Researcher: The target is a viral protein annotated as a type-2 restriction enzyme, possibly just one domain of it. The site is a largely helical surface with adjoining loops, rich in charged side chains.

The target sequence is: MVKTMTIDEAAKYLRENGVKISKETLSDGIQAEKLPFGVCIETGRSRVFMIFKRLVDKWLEEREEL

The starting antibody Fv is: VH: QVQLQESGPGLVKPSETLSLTCTVSGGGRDINYRSYGWIRQPPGKGLEWIGSIDYEGNPSYNPSLKSRVTISVDTSKNQFSLKMNSMTAADTAVYYCARLRVIRSDYDPGKTSAVFRYWGQGTLVTVSS VL: QSALTQPPSVSGAPGQRVAISCTGSSANIGATNLVHWYQQLPRTAPKLLIYGNDERPSGVPDRFSGSQSGTSASLVITGLQPEDEADYFCQSHDTSLNAHVFGTGTKVTVL

A model of the two together, with the target as the first chain:
């Protein structure tokens, strides 16, 4: 099963693990394709985000070496 | 690489207070924005979580110990500390500090699990009269 | 008192497969309670081996694997090597205690 997170959930999860990021920065980063764990679908004046928890976890593990 | 090093007395008298410090170094990391914990291991025995402090400075403690344990952070020194009151012979153990990774369940994101990702080398504390 | 039970010891010859069980309850192992595993070599600190039931951190060989089913978890070592001789501990969060709990520990002996 593919598990997704909301922007609010992902931002909190990232901060709990030492990534200083605002919800706005997270949203913009996904939309600009600078963060590899989510996609942004623009629908007129709205943005829809899908953030994949397994990809967040993998990204966090890669960052533990920093 | 992040490194953690425990420091403090190796010998504590019964009824006295243990005071340990963990110094976080390496990797160029500020101690802020991370979670840390204390774990102990009596000689030849298993591991017991003592308590943790989260990235916002909120502590949590093992219920069996919480009446006598305090964990705090000194960000200016990149250190966090353990104080444990009323020590007895049963508290003789190797004391480890660790940096945590917080993991949440896929099925209940409100539930928190701690992973003790990096450990100090441990310091033996003996409680003896 | 440990909330998670492990066999005290298991053994295998070099190249063999060993499995270590970690038995808990619905309060500490299940769909929402993740299990983590640590290796402790003699006179050293524990080292993270498996997290989140089945994930390997960077640097852990793929001969180590974890799984969870019901109220139990399992660590499997394939291709057993002499350097795998160590104590192994599982760990989870217990929701009724609101505490992190460790298993009783398993000594792996390489014959």
């Amino acid at each position: 099963m593919v598990k997704t997170m909301t922007i609010d959930e992902a931002a909190k999860y990232l901060r709990e693990n030492g990534v200083k990021i605002s919800k706005e920065t997270l949203s913009d980063g996904i939309q600009a394709e600078k963060l590899p764990f989510g996609v942004c679908i623009e629908t007129g004046r709205s943005r829809v985000f899908m953030i994949f928890k397994r990809l967040v976890d993998k990204w966090l593990e890669e960052r533990e070496e920093l | 690489q992040v490194q953690l090093q425990e420091s403090g007395p190796g010998l504590v008298k019964p009824s006295e207070t243990l005071s340990l410090t963990c110094t976080v170094s390496g990797g160029g990391r500020d101690i802020n924005y991370r979670s840390y914990g204390w774990i102990r291991q009596p000689p030849g025995k298993g591991l017991e979580w003592i308590g943790s402090i989260d990235y916002e400075g909120n502590p949590s403690y093992n219920p069996s110990l919480k009446s006598r344990v305090t964990i705090s952070v000194d960000t200016s020194k990149n250190q966090f500390s353990l104080k444990m009151n009323s020590m007895t012979a049963a508290d003789t153990a190797v004391y480890y500090c660790a940096r945590l990774r917080v993991i949440r369940s896929d099925y209940d994101p409100g539930k928190t699990s701690a992973v003790f990702r990096y450990w100090g080398q441990g310091t033996l504390v003996t409680v003896s009269s | 008192q440990s909330a998670l039970t492990q066999p005290p010891s298991v053994s295998g010859a070099p190249g063999q497969r060993v499995a270590i069980s970690c038995t808990g309850s619905s309060a500490n192992i299940g769909a929402t309670n993740l299990v983590h595993w640590y290796q402790q070599l003699p006179r050293t600190a524990p080292k993270l081996l498996i997290y989140g039931n089945d994930e390997r951190p960077s640097g852990v060989p793929d001969r180590f694997s974890g799984s969870q089913s019901g109220t139990s978890a399992s660590l499997v070592i394939t291709g057993l090597q002499p350097e795998d001789e160590a104590d192994y501990f599982c760990q989870s969060h217990d929701t009724s205690l609101n505490a992190h709990v460790f298993g009783t520990g398993t000594k792996v002996t390489v014959l």

Modeller: Residues are numbered sequentially along each chain, with no antibody scheme. Every structure and binding outcome here is a computer prediction, and none is measured. The starting design, our first parent sequence, has no reliable placement on the target.

Researcher: What does heavy-chain Y33W do in CDR-H1?

Modeller: The variant ranks about level with the parent sequence. Neither aromatic ring gives a dependable pose, so there are no contacts to compare, and tyrosine stays.

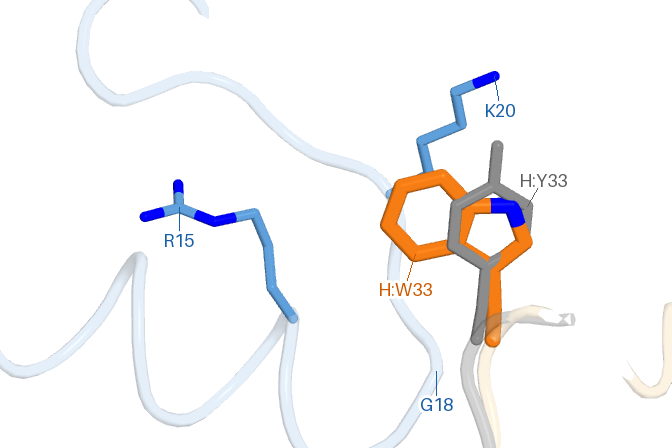
Heavy-chain Y33W with target R15, G18 and K20, showing the old side chain in gray, the new one in orange and target residues in blue. These views use one predicted model apiece and draw its polar contacts as dashes; some don't hold up in repeat predictions, and the text doesn't count them.

Researcher: And heavy-chain R117K, in CDR-H3?

Modeller: It ranks lower. Lysine keeps the charge but lacks arginine's broad hydrogen-bonding group. With both poses uncertain, I cannot say whether that is the cause.

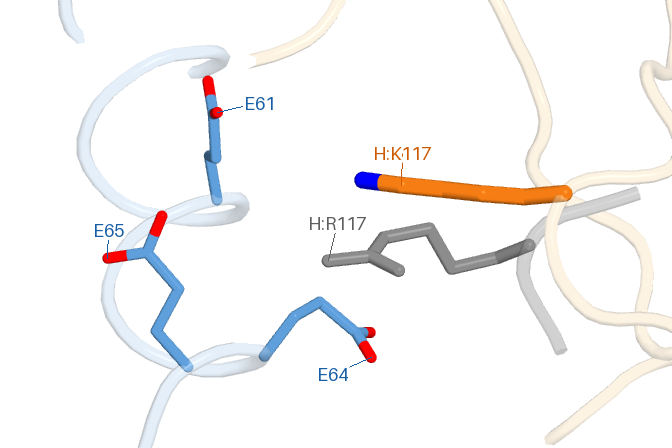
Heavy-chain R117K with target E61, E64 and E65.

Researcher: How about heavy-chain R101Q, in the same loop?

Modeller: The modelled interaction gets weaker. Glutamine removes a positive charge, though there is still no trustworthy pose to show what that charge does.

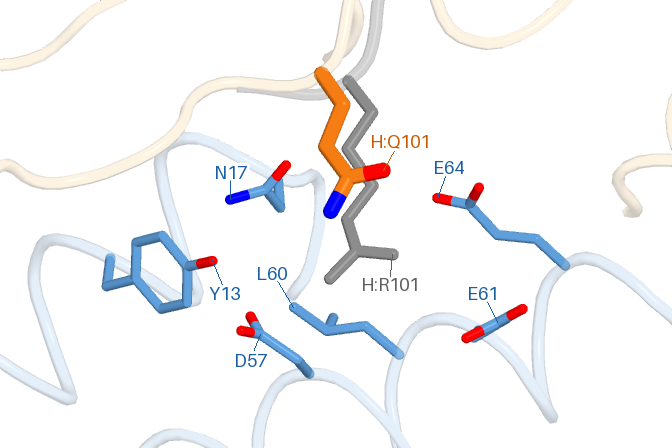
Heavy-chain R101Q with target Y13, N17, D57, L60, E61 and E64.

Researcher: What about heavy-chain Y107F, also in CDR-H3?

Modeller: The ranking hardly moves. Removing the hydroxyl leaves the placement unresolved, and the swap is not kept.

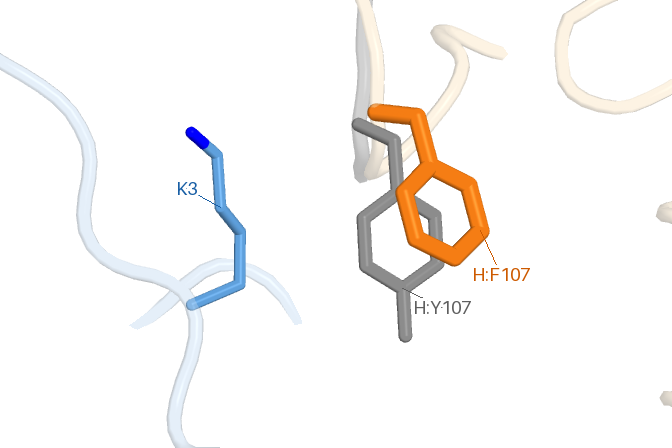
Heavy-chain Y107F with target K3.

Researcher: How does heavy-chain R101S fare?

Modeller: It ranks below the parent sequence, again without a settled pose. Serine and glutamine both fall short, which suggests that arginine's charge or reach matters here.

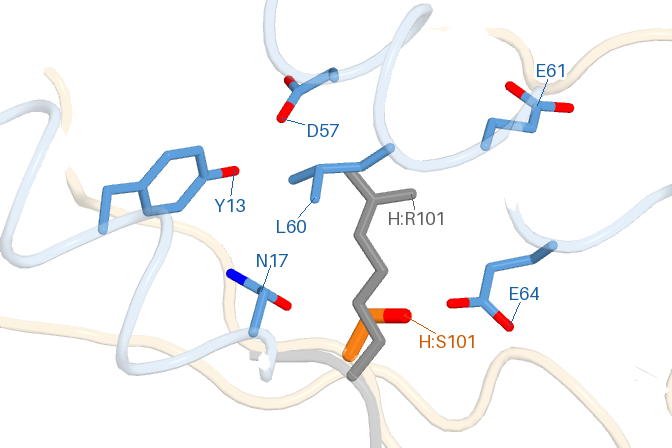
Heavy-chain R101S with target Y13, N17, D57, L60, E61 and E64.

Researcher: What happens with heavy-chain R34Y, in CDR-H1?

Modeller: The modelled interaction gets stronger, and a credible pose emerges. The tyrosine rests against target N17 and G18, where a helix gives way to a loop. Glycine has no side chain, so a flat ring can plausibly lie close to the backbone there. This variant becomes the parent sequence.

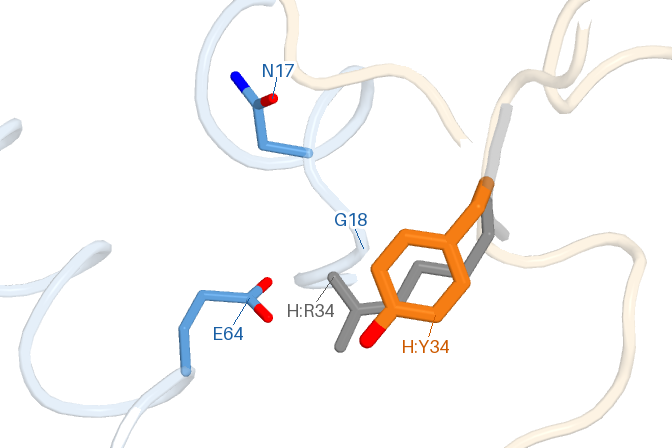
Heavy-chain R34Y with target N17, G18 and E64.

Researcher: And heavy-chain Y34T at that position?

Modeller: That ranks lower. Threonine only grazes target N17 and G18, probably because it is too short to cover them. Heavy-chain R29 also loses its hydrogen bond to the backbone of target G18, and light-chain S58 its packing against target E65. A new backbone hydrogen bond between heavy-chain Q1 and target L66 does not compensate. Tyrosine stays.

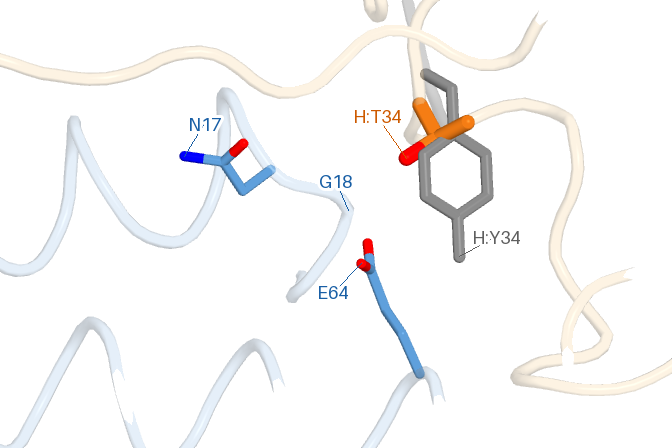
Heavy-chain Y34T with target N17, G18 and E64.

Researcher: What does heavy-chain Y118P do, at the end of CDR-H3?

Modeller: It weakens the modelled interaction. The tyrosine hydrogen-bonds to target E64, whereas the proline variant has no reliable pose. Proline cannot donate that bond and also constrains the backbone, so either effect could be responsible.

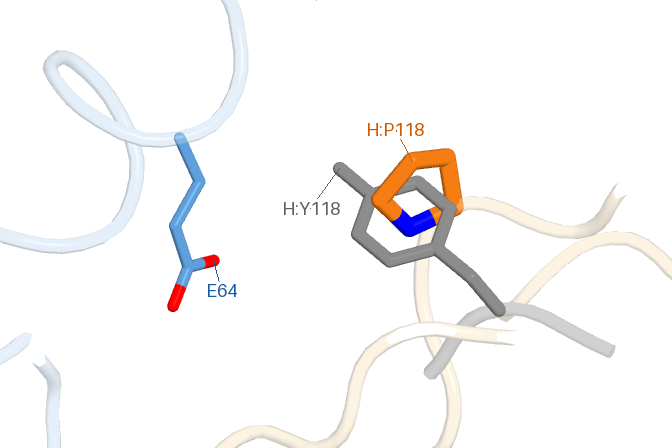
Heavy-chain Y118P with target E64.

Researcher: How about heavy-chain R104W, in the middle of that loop?

Modeller: This variant ranks higher and takes over as the parent sequence. Arginine lies against target Y13 and forms a salt bridge with E16. Tryptophan gives up the salt bridge but still hydrogen-bonds to E16, and it spreads across target M5, E9, K12, Y13 and E16. The backbone hydrogen bond to target K53 remains. Even charged side chains have nonpolar stems, and covering these with a broad ring seems worth more than the ion pair.

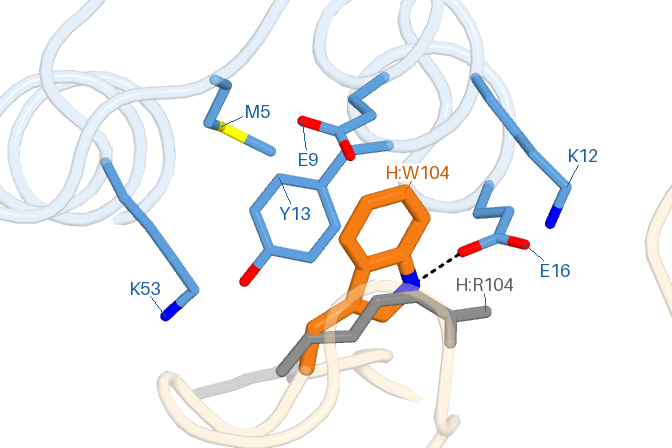
Heavy-chain R104W with target M5, E9, K12, Y13, E16 and K53.

Researcher: What about heavy-chain Y55F, in CDR-H2?

Modeller: The modelled interaction gets weaker. Tyrosine touches target R15 and E16, while phenylalanine retains only E16. The hydroxyl may help the ring reach R15, although no hydrogen bond is evident. A salt bridge appears between light-chain D54 and target R54, but it is not enough, and tyrosine is retained.

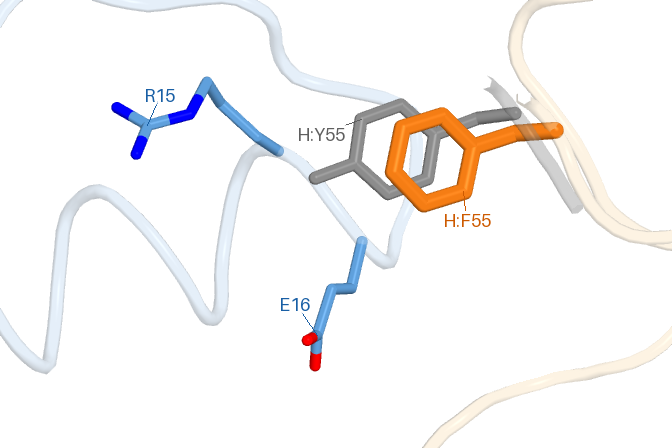
Heavy-chain Y55F with target R15 and E16.

Researcher: And heavy-chain P109L, in CDR-H3?

Modeller: The modelled interaction gets stronger, making this the parent sequence. Proline just brushes target K3 and E9, but leucine settles against both and reaches K53 too. Nearby, heavy-chain R101 moves its hydrogen bond from target Y13 to N17, and heavy-chain W104 gains a backbone hydrogen bond to Y13. Heavy-chain D106 ends up near target D57, a like charge. The net gain may reflect both fuller packing and a loop freed from proline's constraint.

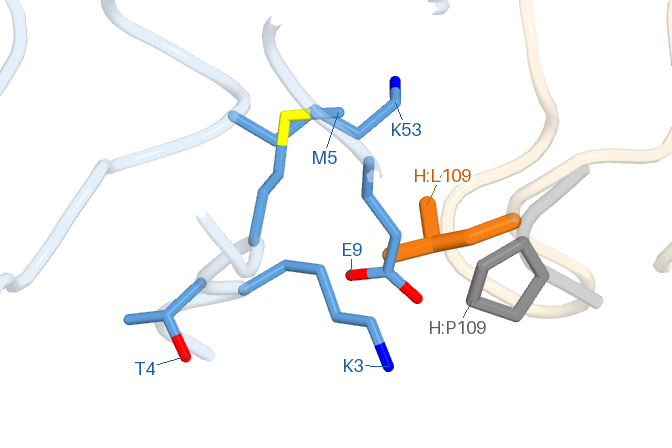
Heavy-chain P109L with target K3, T4, M5, E9 and K53.

Researcher: What does heavy-chain I103V do in that loop?

Modeller: It ranks much the same. Either side chain makes only glancing contact with target Y13, so the extra carbon appears to add little. The hydrogen bond from heavy-chain R101 to target N17 disappears without a clear cost. Isoleucine stays.

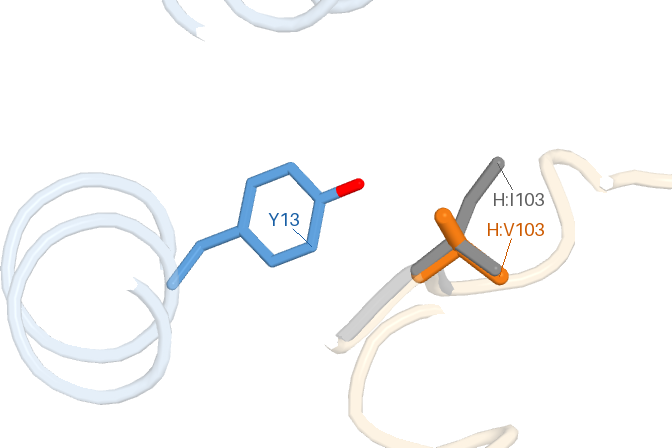
Heavy-chain I103V with target Y13.

Researcher: How does heavy-chain Y33A fare?

Modeller: The modelled interaction is essentially unchanged. Tyrosine leans on target G18 and K20, while alanine only skims those residues and R15. The ring's contact therefore seems dispensable, although the parent sequence keeps it.

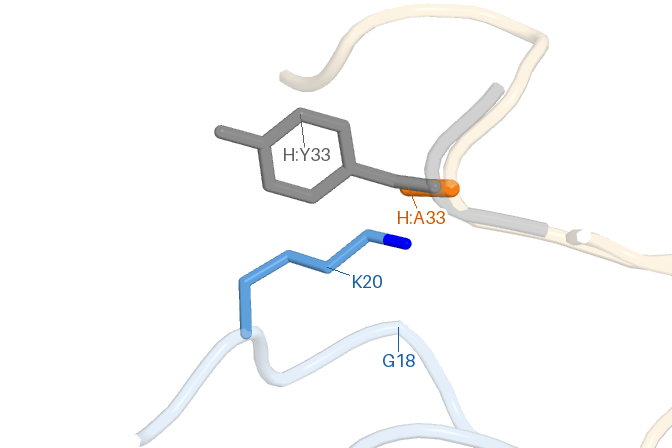
Heavy-chain Y33A with target G18 and K20.

Researcher: What happens with heavy-chain E56R, in CDR-H2?

Modeller: The variant ranks far lower, loses its dependable pose and is dropped. The glutamate has no consistent contact with the target, so contacts do not explain this. Reversing the charge might disturb the loop or the wider electrostatics.

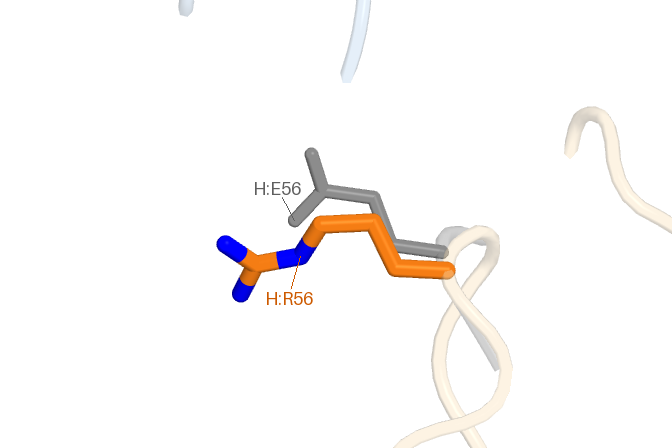
Heavy-chain E56R laid onto the earlier design's pose, with no target residue close enough to draw.

Researcher: And heavy-chain W104K?

Modeller: The modelled interaction gets weaker, so tryptophan stays. Lysine forms a salt bridge with target E16 and keeps the packing against Y13 and the backbone bond to K53. It loses the wider coverage and the backbone bond to Y13, and it puts a positive charge beside target K12. Light-chain S58 also loses its hydrogen bonds to target E61 and E65. As with arginine, an ion pair seems a poor substitute for the ring.

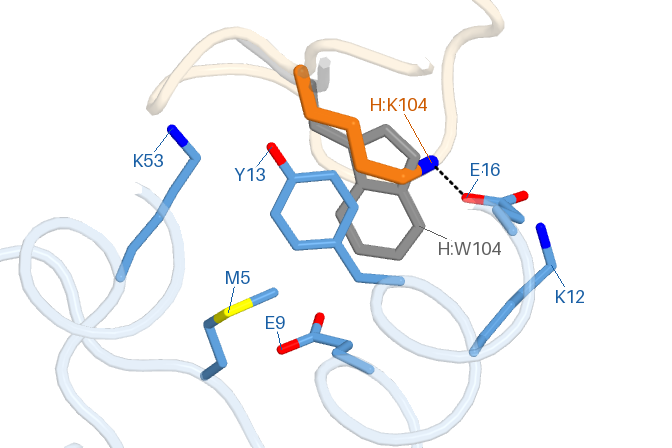
Heavy-chain W104K with target M5, E9, K12, Y13, E16 and K53.

Researcher: What about light-chain P57R, in CDR-L2?

Modeller: It ranks about even and is not carried forward. Like proline, arginine scarcely meets target E61, despite the opposite charges. Heavy-chain R117 gains packing and a salt bridge with target E64, while light-chain S58 loses its backbone hydrogen bond to E61. These changes may cancel out.

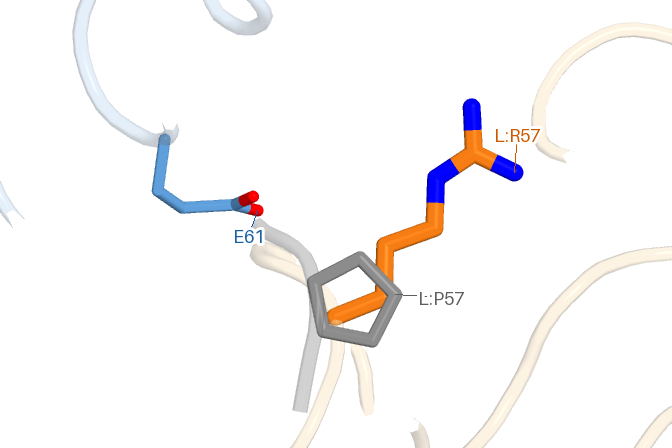
Light-chain P57R with target E61.

Researcher: How about heavy-chain R101N?

Modeller: The modelled interaction gets much weaker. Arginine hydrogen-bonds to target N17, but with asparagine the whole placement becomes uncertain. That bond alone is unlikely to explain it, since the heavy-chain I103V variant loses it harmlessly. Glutamine, serine and asparagine are all shorter and neutral, which points to arginine's length or charge.

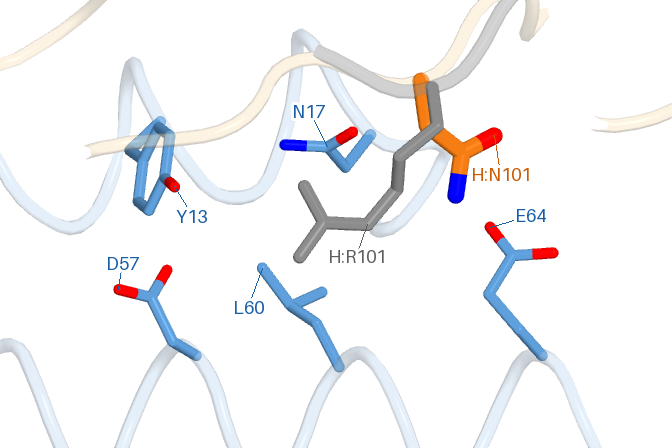
Heavy-chain R101N laid onto the earlier design's pose, with target Y13, N17, D57, L60 and E64.

Researcher: Which design is best overall?

Modeller: The one carrying heavy-chain R34Y+R104W+P109L. It ranks far higher than the start, though its predicted interface is only moderately confident.

Its sequence is: VH: QVQLQESGPGLVKPSETLSLTCTVSGGGRDINYYSYGWIRQPPGKGLEWIGSIDYEGNPSYNPSLKSRVTISVDTSKNQFSLKMNSMTAADTAVYYCARLRVIWSDYDLGKTSAVFRYWGQGTLVTVSS VL: QSALTQPPSVSGAPGQRVAISCTGSSANIGATNLVHWYQQLPRTAPKLLIYGNDERPSGVPDRFSGSQSGTSASLVITGLQPEDEADYFCQSHDTSLNAHVFGTGTKVTVL

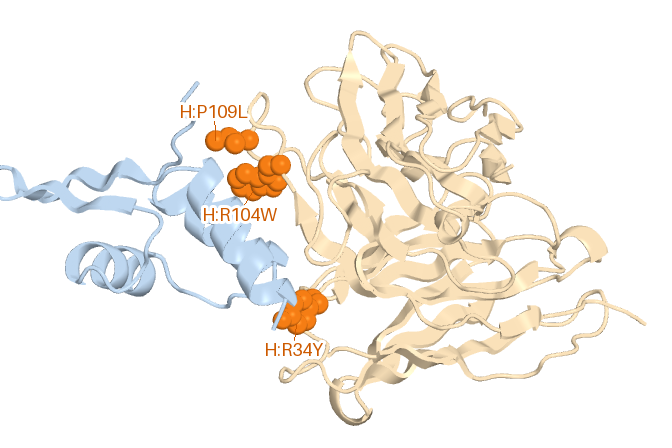
The whole final complex, with the target in pale blue, the binder in pale orange and side chains that differ from the start as orange spheres.

Researcher: So what does this target want from a binder?

Modeller: The predictions favor substantial, uncharged side chains at key positions on and around the helix running from target E9 to N17. That means a broad aromatic at heavy-chain 104, covering target M5, E9, K12, Y13 and E16, and leucine at heavy-chain 109, against target K3, E9 and K53. They also favor tyrosine at heavy-chain 34, over target N17 and G18, and at heavy-chain 55, beside target R15 and E16. Heavy-chain 101 does best as arginine.

The target's acidic end is met by polar groups. Heavy-chain R99 forms a salt bridge with target E64, and heavy-chain Y118 hydrogen-bonds to it. Light-chain Y51 bonds to target E61, and light-chain S58 to E61 and E65. Elsewhere, heavy-chain D106 pairs with target K53, while heavy-chain T112 and the V102 backbone bond to target E16 and N17, respectively. Of these supporting positions, only heavy-chain 118 is tested by a swap.

Heavy-chain 33 and 103 look tolerant, as does light-chain 57. In the heavy chain, the predictions argue against a positive charge at 104, arginine or threonine at 34, shorter neutral residues at 101, phenylalanine at 55, lysine at 117, proline at 118 and charge reversal at 56.